The binder covers a largely hydrophobic surface of the archaeal nascent polypeptide-associated complex protein: an exposed strand edge, the sheet around it and a methionine-rich helical stretch.

The target sequence: MIFMMDPRQMEKMMRQMGIKTKQIESSLVTIETSDGKILIAEPQVTEVDMQGQKTYQIAGSVKFEAGISEDDVKMVMEQANCSREQAMDALKQNKGDIAQAILSLQEQKKS

The starting design, a 78-residue minibinder: RVYFFRYEGVDFLFVDPNDNFTMLDVKIEPADDDLIAVTPILRNLDGEIVTLTFYFDRNTKRFPFISAEIRPDDDDDQ

Backbone model:
Amino acid sequence: MIFMMDPRQMEKMMRQMGIKTKQIESSLVTIETSDGKILIAEPQVTEVDMQGQKTYQIAGSVKFEAGISEDDVKMVMEQANCSREQAMDALKQNKGDIAQAILSLQEQKKS
Amino acid sequence: RVYFFRYEGVDFLFVDPNDNFTMLDVKIEPADDDLIAVTPILRNLDGEIVTLTFYFDRNTKRFPFISAEIRPDDDDDQ
């Protein structure tokens, strides 16, 4: 015998404690960190509001995309004489490799 | 703040975007019917203890059940 509280009864008890839950429909969760981006595709996202204080519980398959520092962006901009957007895109395409990002931008100019 | 947990090939995140809670402990263990029970134990800004249990179903990849408890910080077992 399994003693499981009915989900609706559990939700009612939680609301009496000031706890509300809400499913958030999402195709992608992105968390931007100083070291890169954390990506979760097709995640299960539940918002839990606890007396006005919100948290998020997420399940899925986590992937990490390495970060690009402002110093790296500035170096590419200076060495390749390009815009911030151009430097950022080149660094992303080259997985954060500054030398390859600069070379790729310089090849575009010669063509 | 973002907390990462991995248990038996499943990734879980607990996100506290405004740093309203302090995580005191977390318990991850198997439960009946192919569920994974993920239980953060938190302290809120008022000093109350919040226990949240998320039951993740490996087959549906959903959280069919969530339970919670909030209790005062003054523990009677002192």

All structures and outcomes here are computed, and none has been tested experimentally. Changes are made to the binder, and each variant is compared with the template, the best design so far.

## Positions 12 and 66

What happens with phenylalanine 12 to asparagine and isoleucine 66 to phenylalanine? The pair is predicted to destabilize the complex severely. In the template, Phe12 covers target Ala59, and Ile66 meets target Thr21 and Thr46. The variant cannot be placed reliably, so lost hydrophobic cover and crowding are only possible explanations.

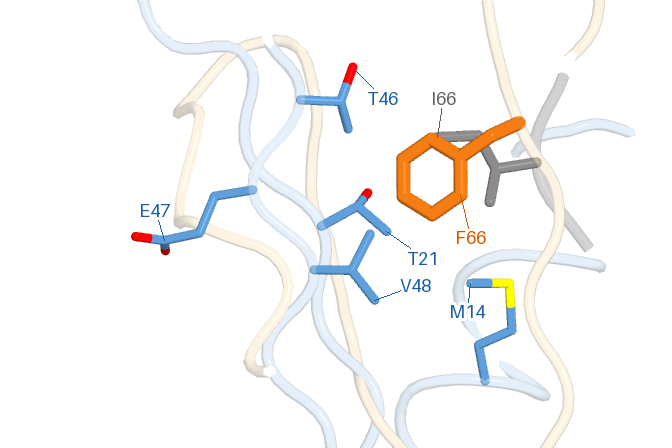
Isoleucine 66 to phenylalanine, overlaid on the template's pose near target Thr21 and Thr46, with the old side chain gray, the new one orange and target residues blue. In every panel, a dashed line is a polar contact in that particular model; a bond that most other predictions lack is treated as absent in the text.

## Positions 10 and 13

How do valine 10 to isoleucine and leucine 13 to valine fare? This variant ranks higher and becomes the template. Neither residue at position 10 holds a steady target contact. Val13, like the leucine, touches target Ile40 and makes a backbone hydrogen bond with target Ile58. The contacts don't explain the gain, though valine's preference for strands may help.

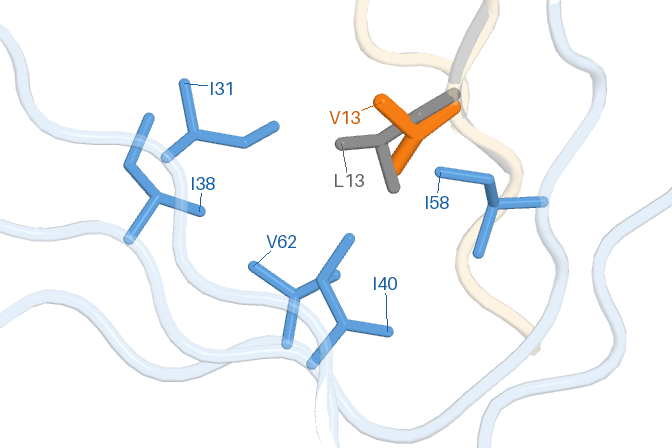
Leucine 13 to valine, with target Ile40 and Ile58.

## Positions 11 and 52

What about aspartate 11 to proline with leucine 52 to glutamate? The result is expected to be a weaker binder. Pro11 still touches target Val62 but loses the aspartate's hydrogen bonds to the backbone of target Gly60 and Val62. Proline has no amide hydrogen to offer a neighboring strand. Glu52 gains a hydrogen bond to target Thr55, but puts a charge beside the target's hydrophobic Val48 and Met50.

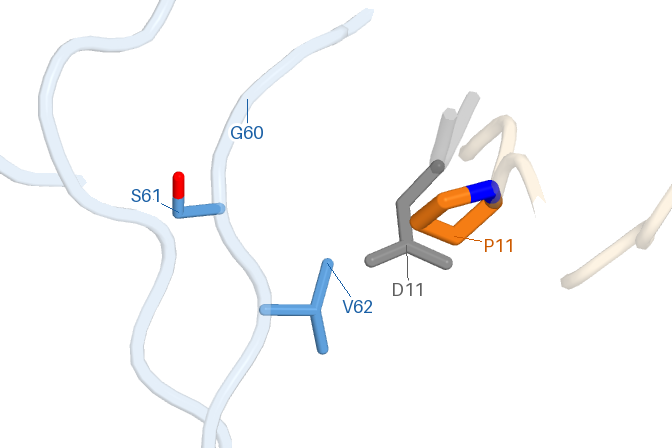
Aspartate 11 to proline, beside target Gly60, Ser61 and Val62.

## Positions 11 and 21

Where do aspartate 11 to tryptophan and phenylalanine 21 to threonine leave the design? It ranks lower. Tryptophan, like proline, touches target Val62 without preserving the aspartate's hydrogen bonds. Phe21 rests against target Met50, Gln53 and Thr55, whereas the smaller threonine only grazes Met50 and Thr55. Either loss could be responsible.

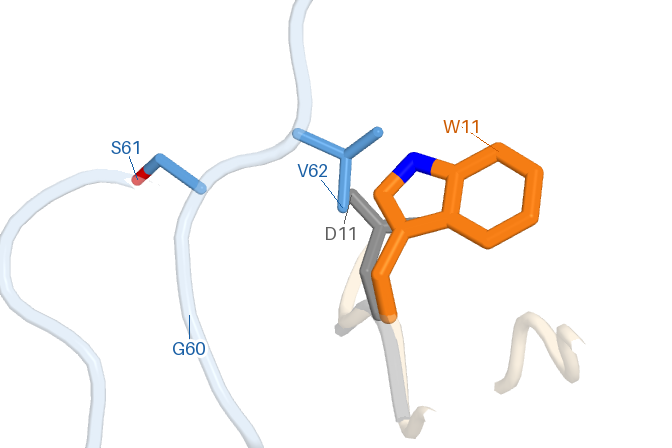
Aspartate 11 to tryptophan, beside target Gly60, Ser61 and Val62.

## Positions 17 and 70

What follows from proline 17 to leucine and isoleucine 70 to asparagine? Together they are predicted to be highly damaging. Pro17 lies against target Tyr56, which leucine hardly reaches. Position 70 trades a hydrophobic contact with target Ile19 for a polar side chain against target Met17, plausibly a poorer match.

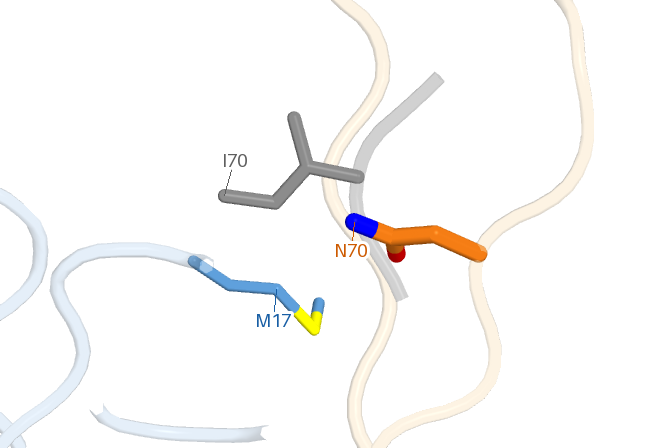
Isoleucine 70 to asparagine near target Met17, with the old binder overlaid on the new pose.

## Positions 4 and 52

How does the design take phenylalanine 4 to leucine and leucine 52 to tryptophan? It ranks far lower. Position 4 switches from target Ile38 to Val62, while Trp52 keeps the leucine's partners, target Val48 and Met50. Binder Phe63 loses touch with target Gln57. Tryptophan's bulk may disturb the fit, but these modest shifts hardly explain so large a drop.

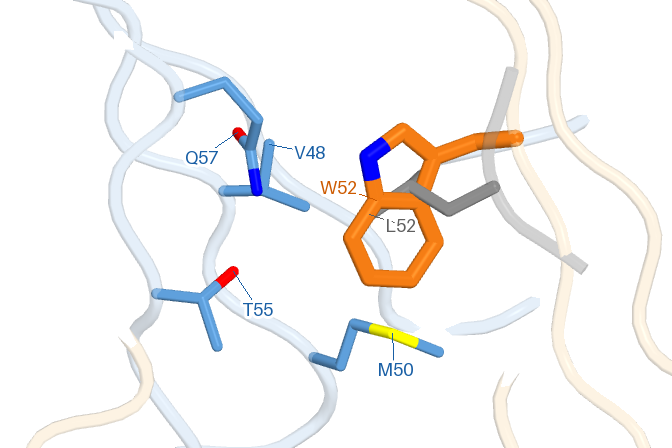
Leucine 52 to tryptophan, with target Val48, Met50, Thr55 and Gln57.

## Positions 68 and 70

What comes of alanine 68 to lysine plus isoleucine 70 to methionine? The combination is predicted to destabilize the complex. Ala68 touches target Met14 and Ile70 touches target Ile19, but neither replacement finds a steady partner. A long, charged lysine probably suits this nonpolar patch poorly.

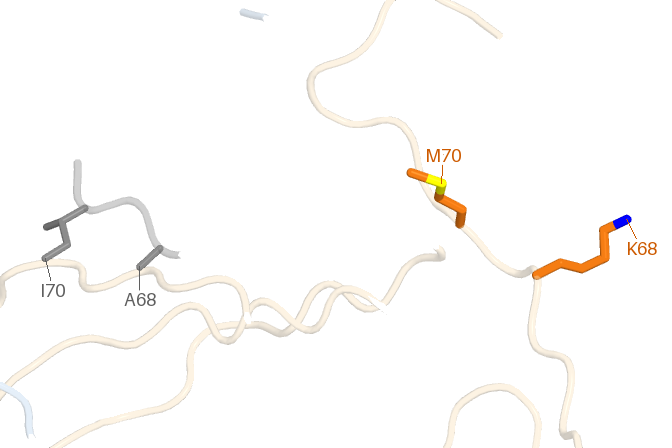
Alanine 68 to lysine and isoleucine 70 to methionine, with the old binder overlaid on the new pose and no target residue near enough to draw.

## Positions 2 and 63

What if the changes are valine 2 to aspartate and phenylalanine 63 to aspartate? A much weaker binder is expected. The template's Val2 meets target Ile31, and its Phe63 spreads over target Gln44, Gln57 and Ala59. No dependable pose emerges for the variant, perhaps because burying charges at these sites means stripping them of water.

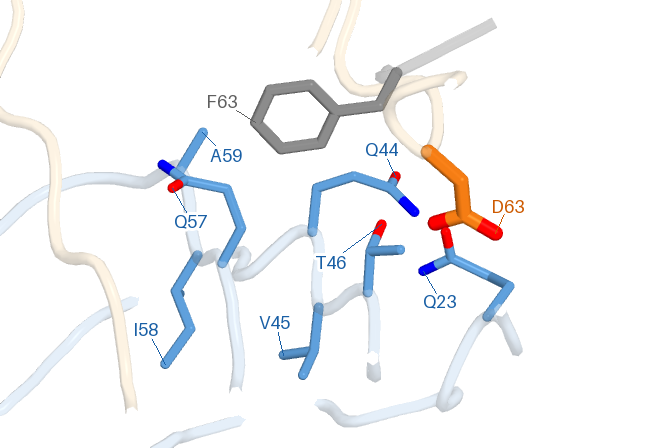
Phenylalanine 63 to aspartate, overlaid on the template's pose near target Gln44, Gln57 and Ala59.

## Positions 4 and 35

What do phenylalanine 4 to isoleucine and leucine 35 to phenylalanine bring? They are predicted to be advantageous, and both enter the template. Ile4 keeps the phenylalanine's contact with target Ile38 and adds Val62, whereas the earlier leucine reached only Val62. Its branched shape may bridge them better. Position 35 has no steady target contact before or after, though it could contribute through the binder's fold.

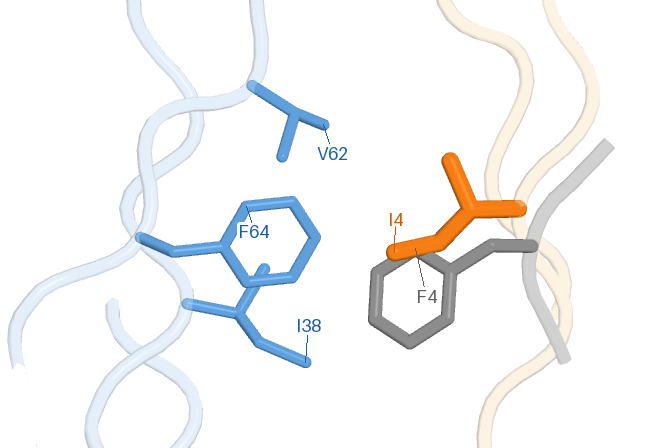
Phenylalanine 4 to isoleucine, with target Ile38, Val62 and Phe64.

## Positions 12 and 21

How does phenylalanine 12 to leucine combine with phenylalanine 21 to threonine? The variant falls far below the template in rank. Leu12 merely brushes target Ala59 and its neighbors, and Thr21 retains only a faint touch on target Met50. Binder Asp11 also loses its hydrogen bonds to target Gly60 and Val62, suggesting that the rings help keep the paired strands seated.

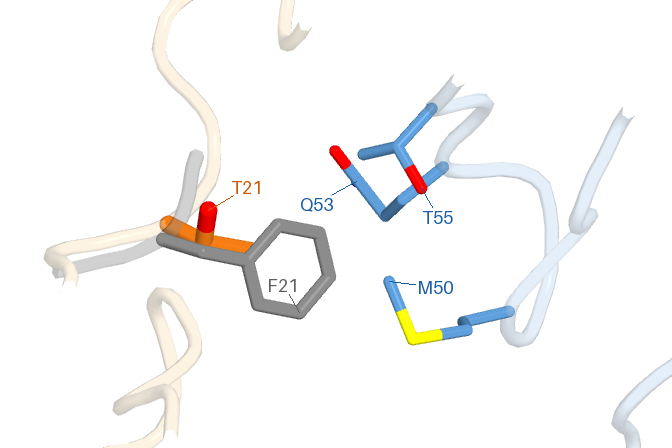
Phenylalanine 21 to threonine, with target Met50, Gln53 and Thr55.

## Positions 16 and 66

What is the effect of aspartate 16 to threonine and isoleucine 66 to valine? They are predicted to be damaging. Thr16 has only a glancing contact with target Thr55, where aspartate sits closely. Val66, a carbon smaller than isoleucine, keeps target Thr21 but loses Thr46. New contacts from binder Val13 and Phe14 apparently fail to compensate.

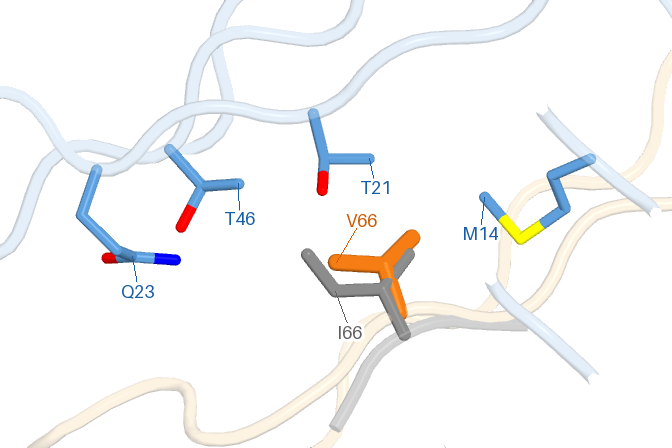
Isoleucine 66 to valine, with target Thr21 and Thr46.

## Positions 15 and 35

And valine 15 to methionine with phenylalanine 35 to tryptophan? These are predicted to be tolerated, with no clear gain, so the template stays. Met15 preserves valine's backbone hydrogen bond and packing with target Tyr56, and extends to target Ile31. Trp35 has no steady target partner either. The intact strand pairing may be what counts.

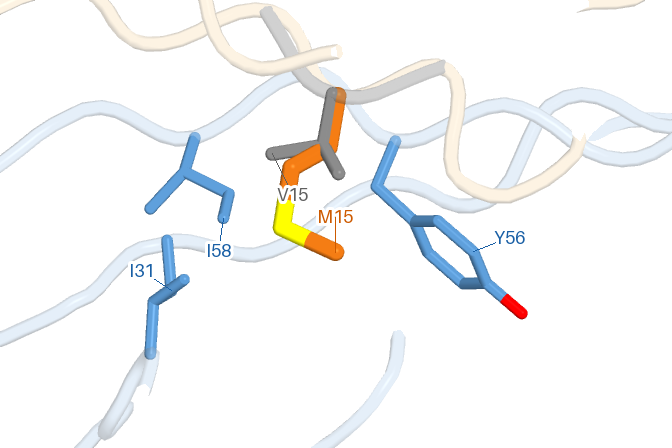
Valine 15 to methionine, with target Ile31, Tyr56 and Ile58.

## Positions 40 and 54

Where do proline 40 to serine and phenylalanine 54 to aspartate land? They rank about level with the template, which is retained. Position 40 skims target Gln57 either way. Asp54 gives up the ring's contact with target Val48, keeps Gln57 and forms a hydrogen bond with target Thr46. That polar partner may offset the lost packing.

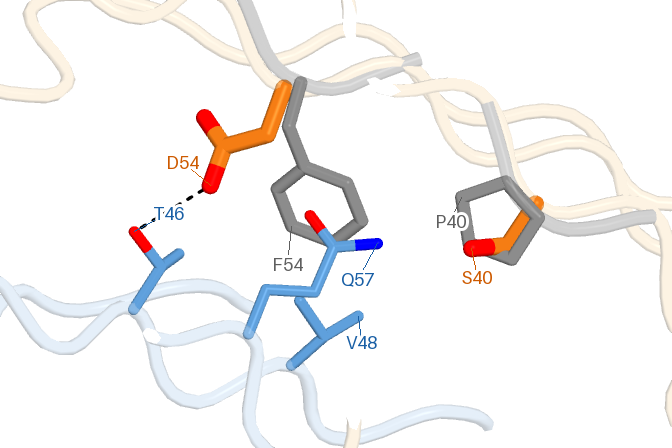
Phenylalanine 54 to aspartate and proline 40 to serine, with target Thr46, Val48 and Gln57.

## Positions 13 and 15

What does valine 13 to methionine do alongside valine 15 to methionine? The variant is expected to be a weaker binder. Backbone pairing survives, Met13 adds side-chain contacts with target Ile31 and Ile58, and Met15 also reaches Ile58. However, binder Ile4 loses target Val62. Since Met15 was tolerated earlier, crowding by Met13 is a reasonable suspect.

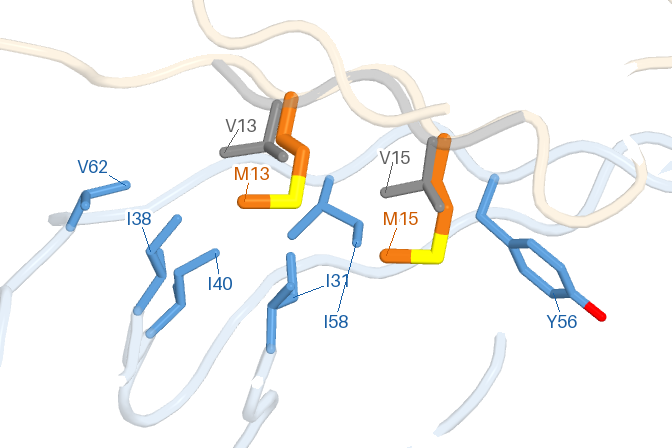
Valine 13 to methionine and valine 15 to methionine, with target Ile31, Ile40, Tyr56 and Ile58.

## Positions 13 and 56

What about valine 13 to methionine with phenylalanine 56 to leucine? This pairing is predicted to destabilize the complex greatly. Met13 again spreads across target Ile31, Ile40 and Ile58, and binder Ile4 now loses both target Ile38 and Val62, consistent with crowding. Leu56 scarcely reaches target Ala59, which the phenylalanine covers.

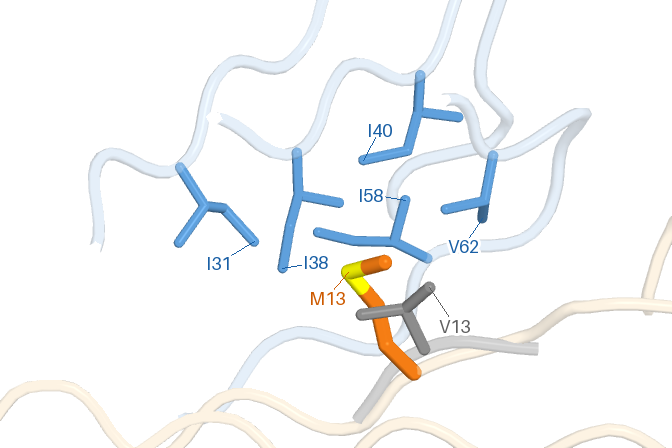
Valine 13 to methionine, with target Ile31, Ile38, Ile40, Ile58 and Val62.

## Positions 16 and 61

How do aspartate 16 to asparagine and lysine 61 to arginine perform? They rank lower. Asn16, like threonine before it, loosens the contact with target Thr55, while position 61 stays only marginally near target Gln44. Binder Arg62 gains a salt bridge to target Glu25, but binder Leu52 loses target Val48 and binder Ile66 loses target Thr46, possibly outweighing it.

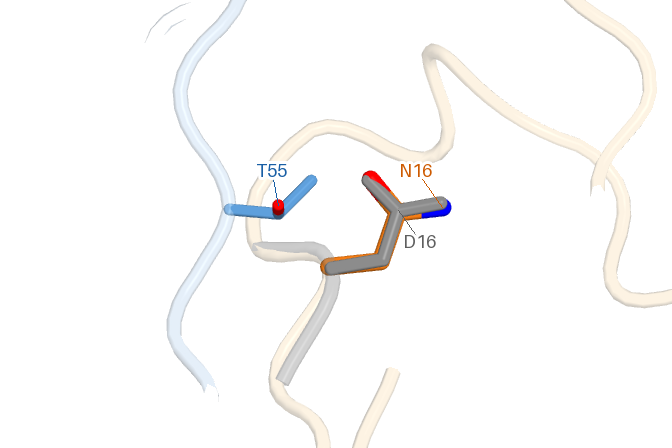
Aspartate 16 to asparagine, beside target Thr55.

## Positions 67 and 70

What results from serine 67 to tyrosine and isoleucine 70 to methionine? The rank is essentially unchanged, and the template stands. Tyr67 keeps the serine's contact with target Met10 and adds Phe3. Met70 holds target Ile19 but loses Met17. Gain and loss may cancel, and methionine's acceptability here points toward Lys68 as the earlier problem.

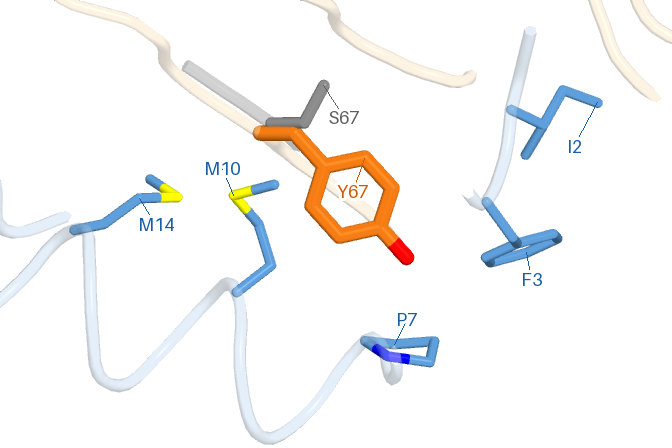
Serine 67 to tyrosine, with target Phe3, Pro7 and Met10.

## What the target wants

The best design is this: RVYIFRYEGIDFVFVDPNDNFTMLDVKIEPADDDFIAVTPILRNLDGEIVTLTFYFDRNTKRFPFISAEIRPDDDDDQ

It carries phenylalanine 4 to isoleucine, valine 10 to isoleucine, leucine 13 to valine and leucine 35 to phenylalanine. It ranks far above the start, with a confidently predicted interface.

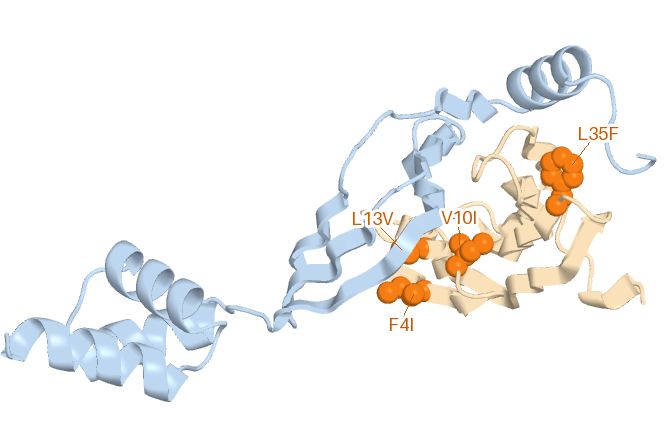
The final complex, with the target pale blue, the binder pale orange and side chains that differ from the start as orange spheres.

Because changes come in pairs, individual preferences are inferences. The predictions favor a binder strand whose Asp11, Val13 and Val15 hydrogen-bond to the target's backbone from Tyr56 to Val62. Compact, branched side chains suit binder positions 2, 4 and 13, facing the target's isoleucines and Val62.

They also favor binder phenylalanines at 12, 56 and 63 around target Ala59, and at 21 against target Met50. Binder Asp16, Pro17, Leu52 and Ile66 appear worth keeping, along with a small residue at 68 and a hydrophobic one at 70. Positions 15, 54 and 67 look more flexible.

The predictions argue against breaking the strand's hydrogen bonds, shrinking the rings around target Ala59 and Met50, lengthening binder position 13, or placing charges against hydrophobic patches. Extra contacts may bring little if they displace those already there.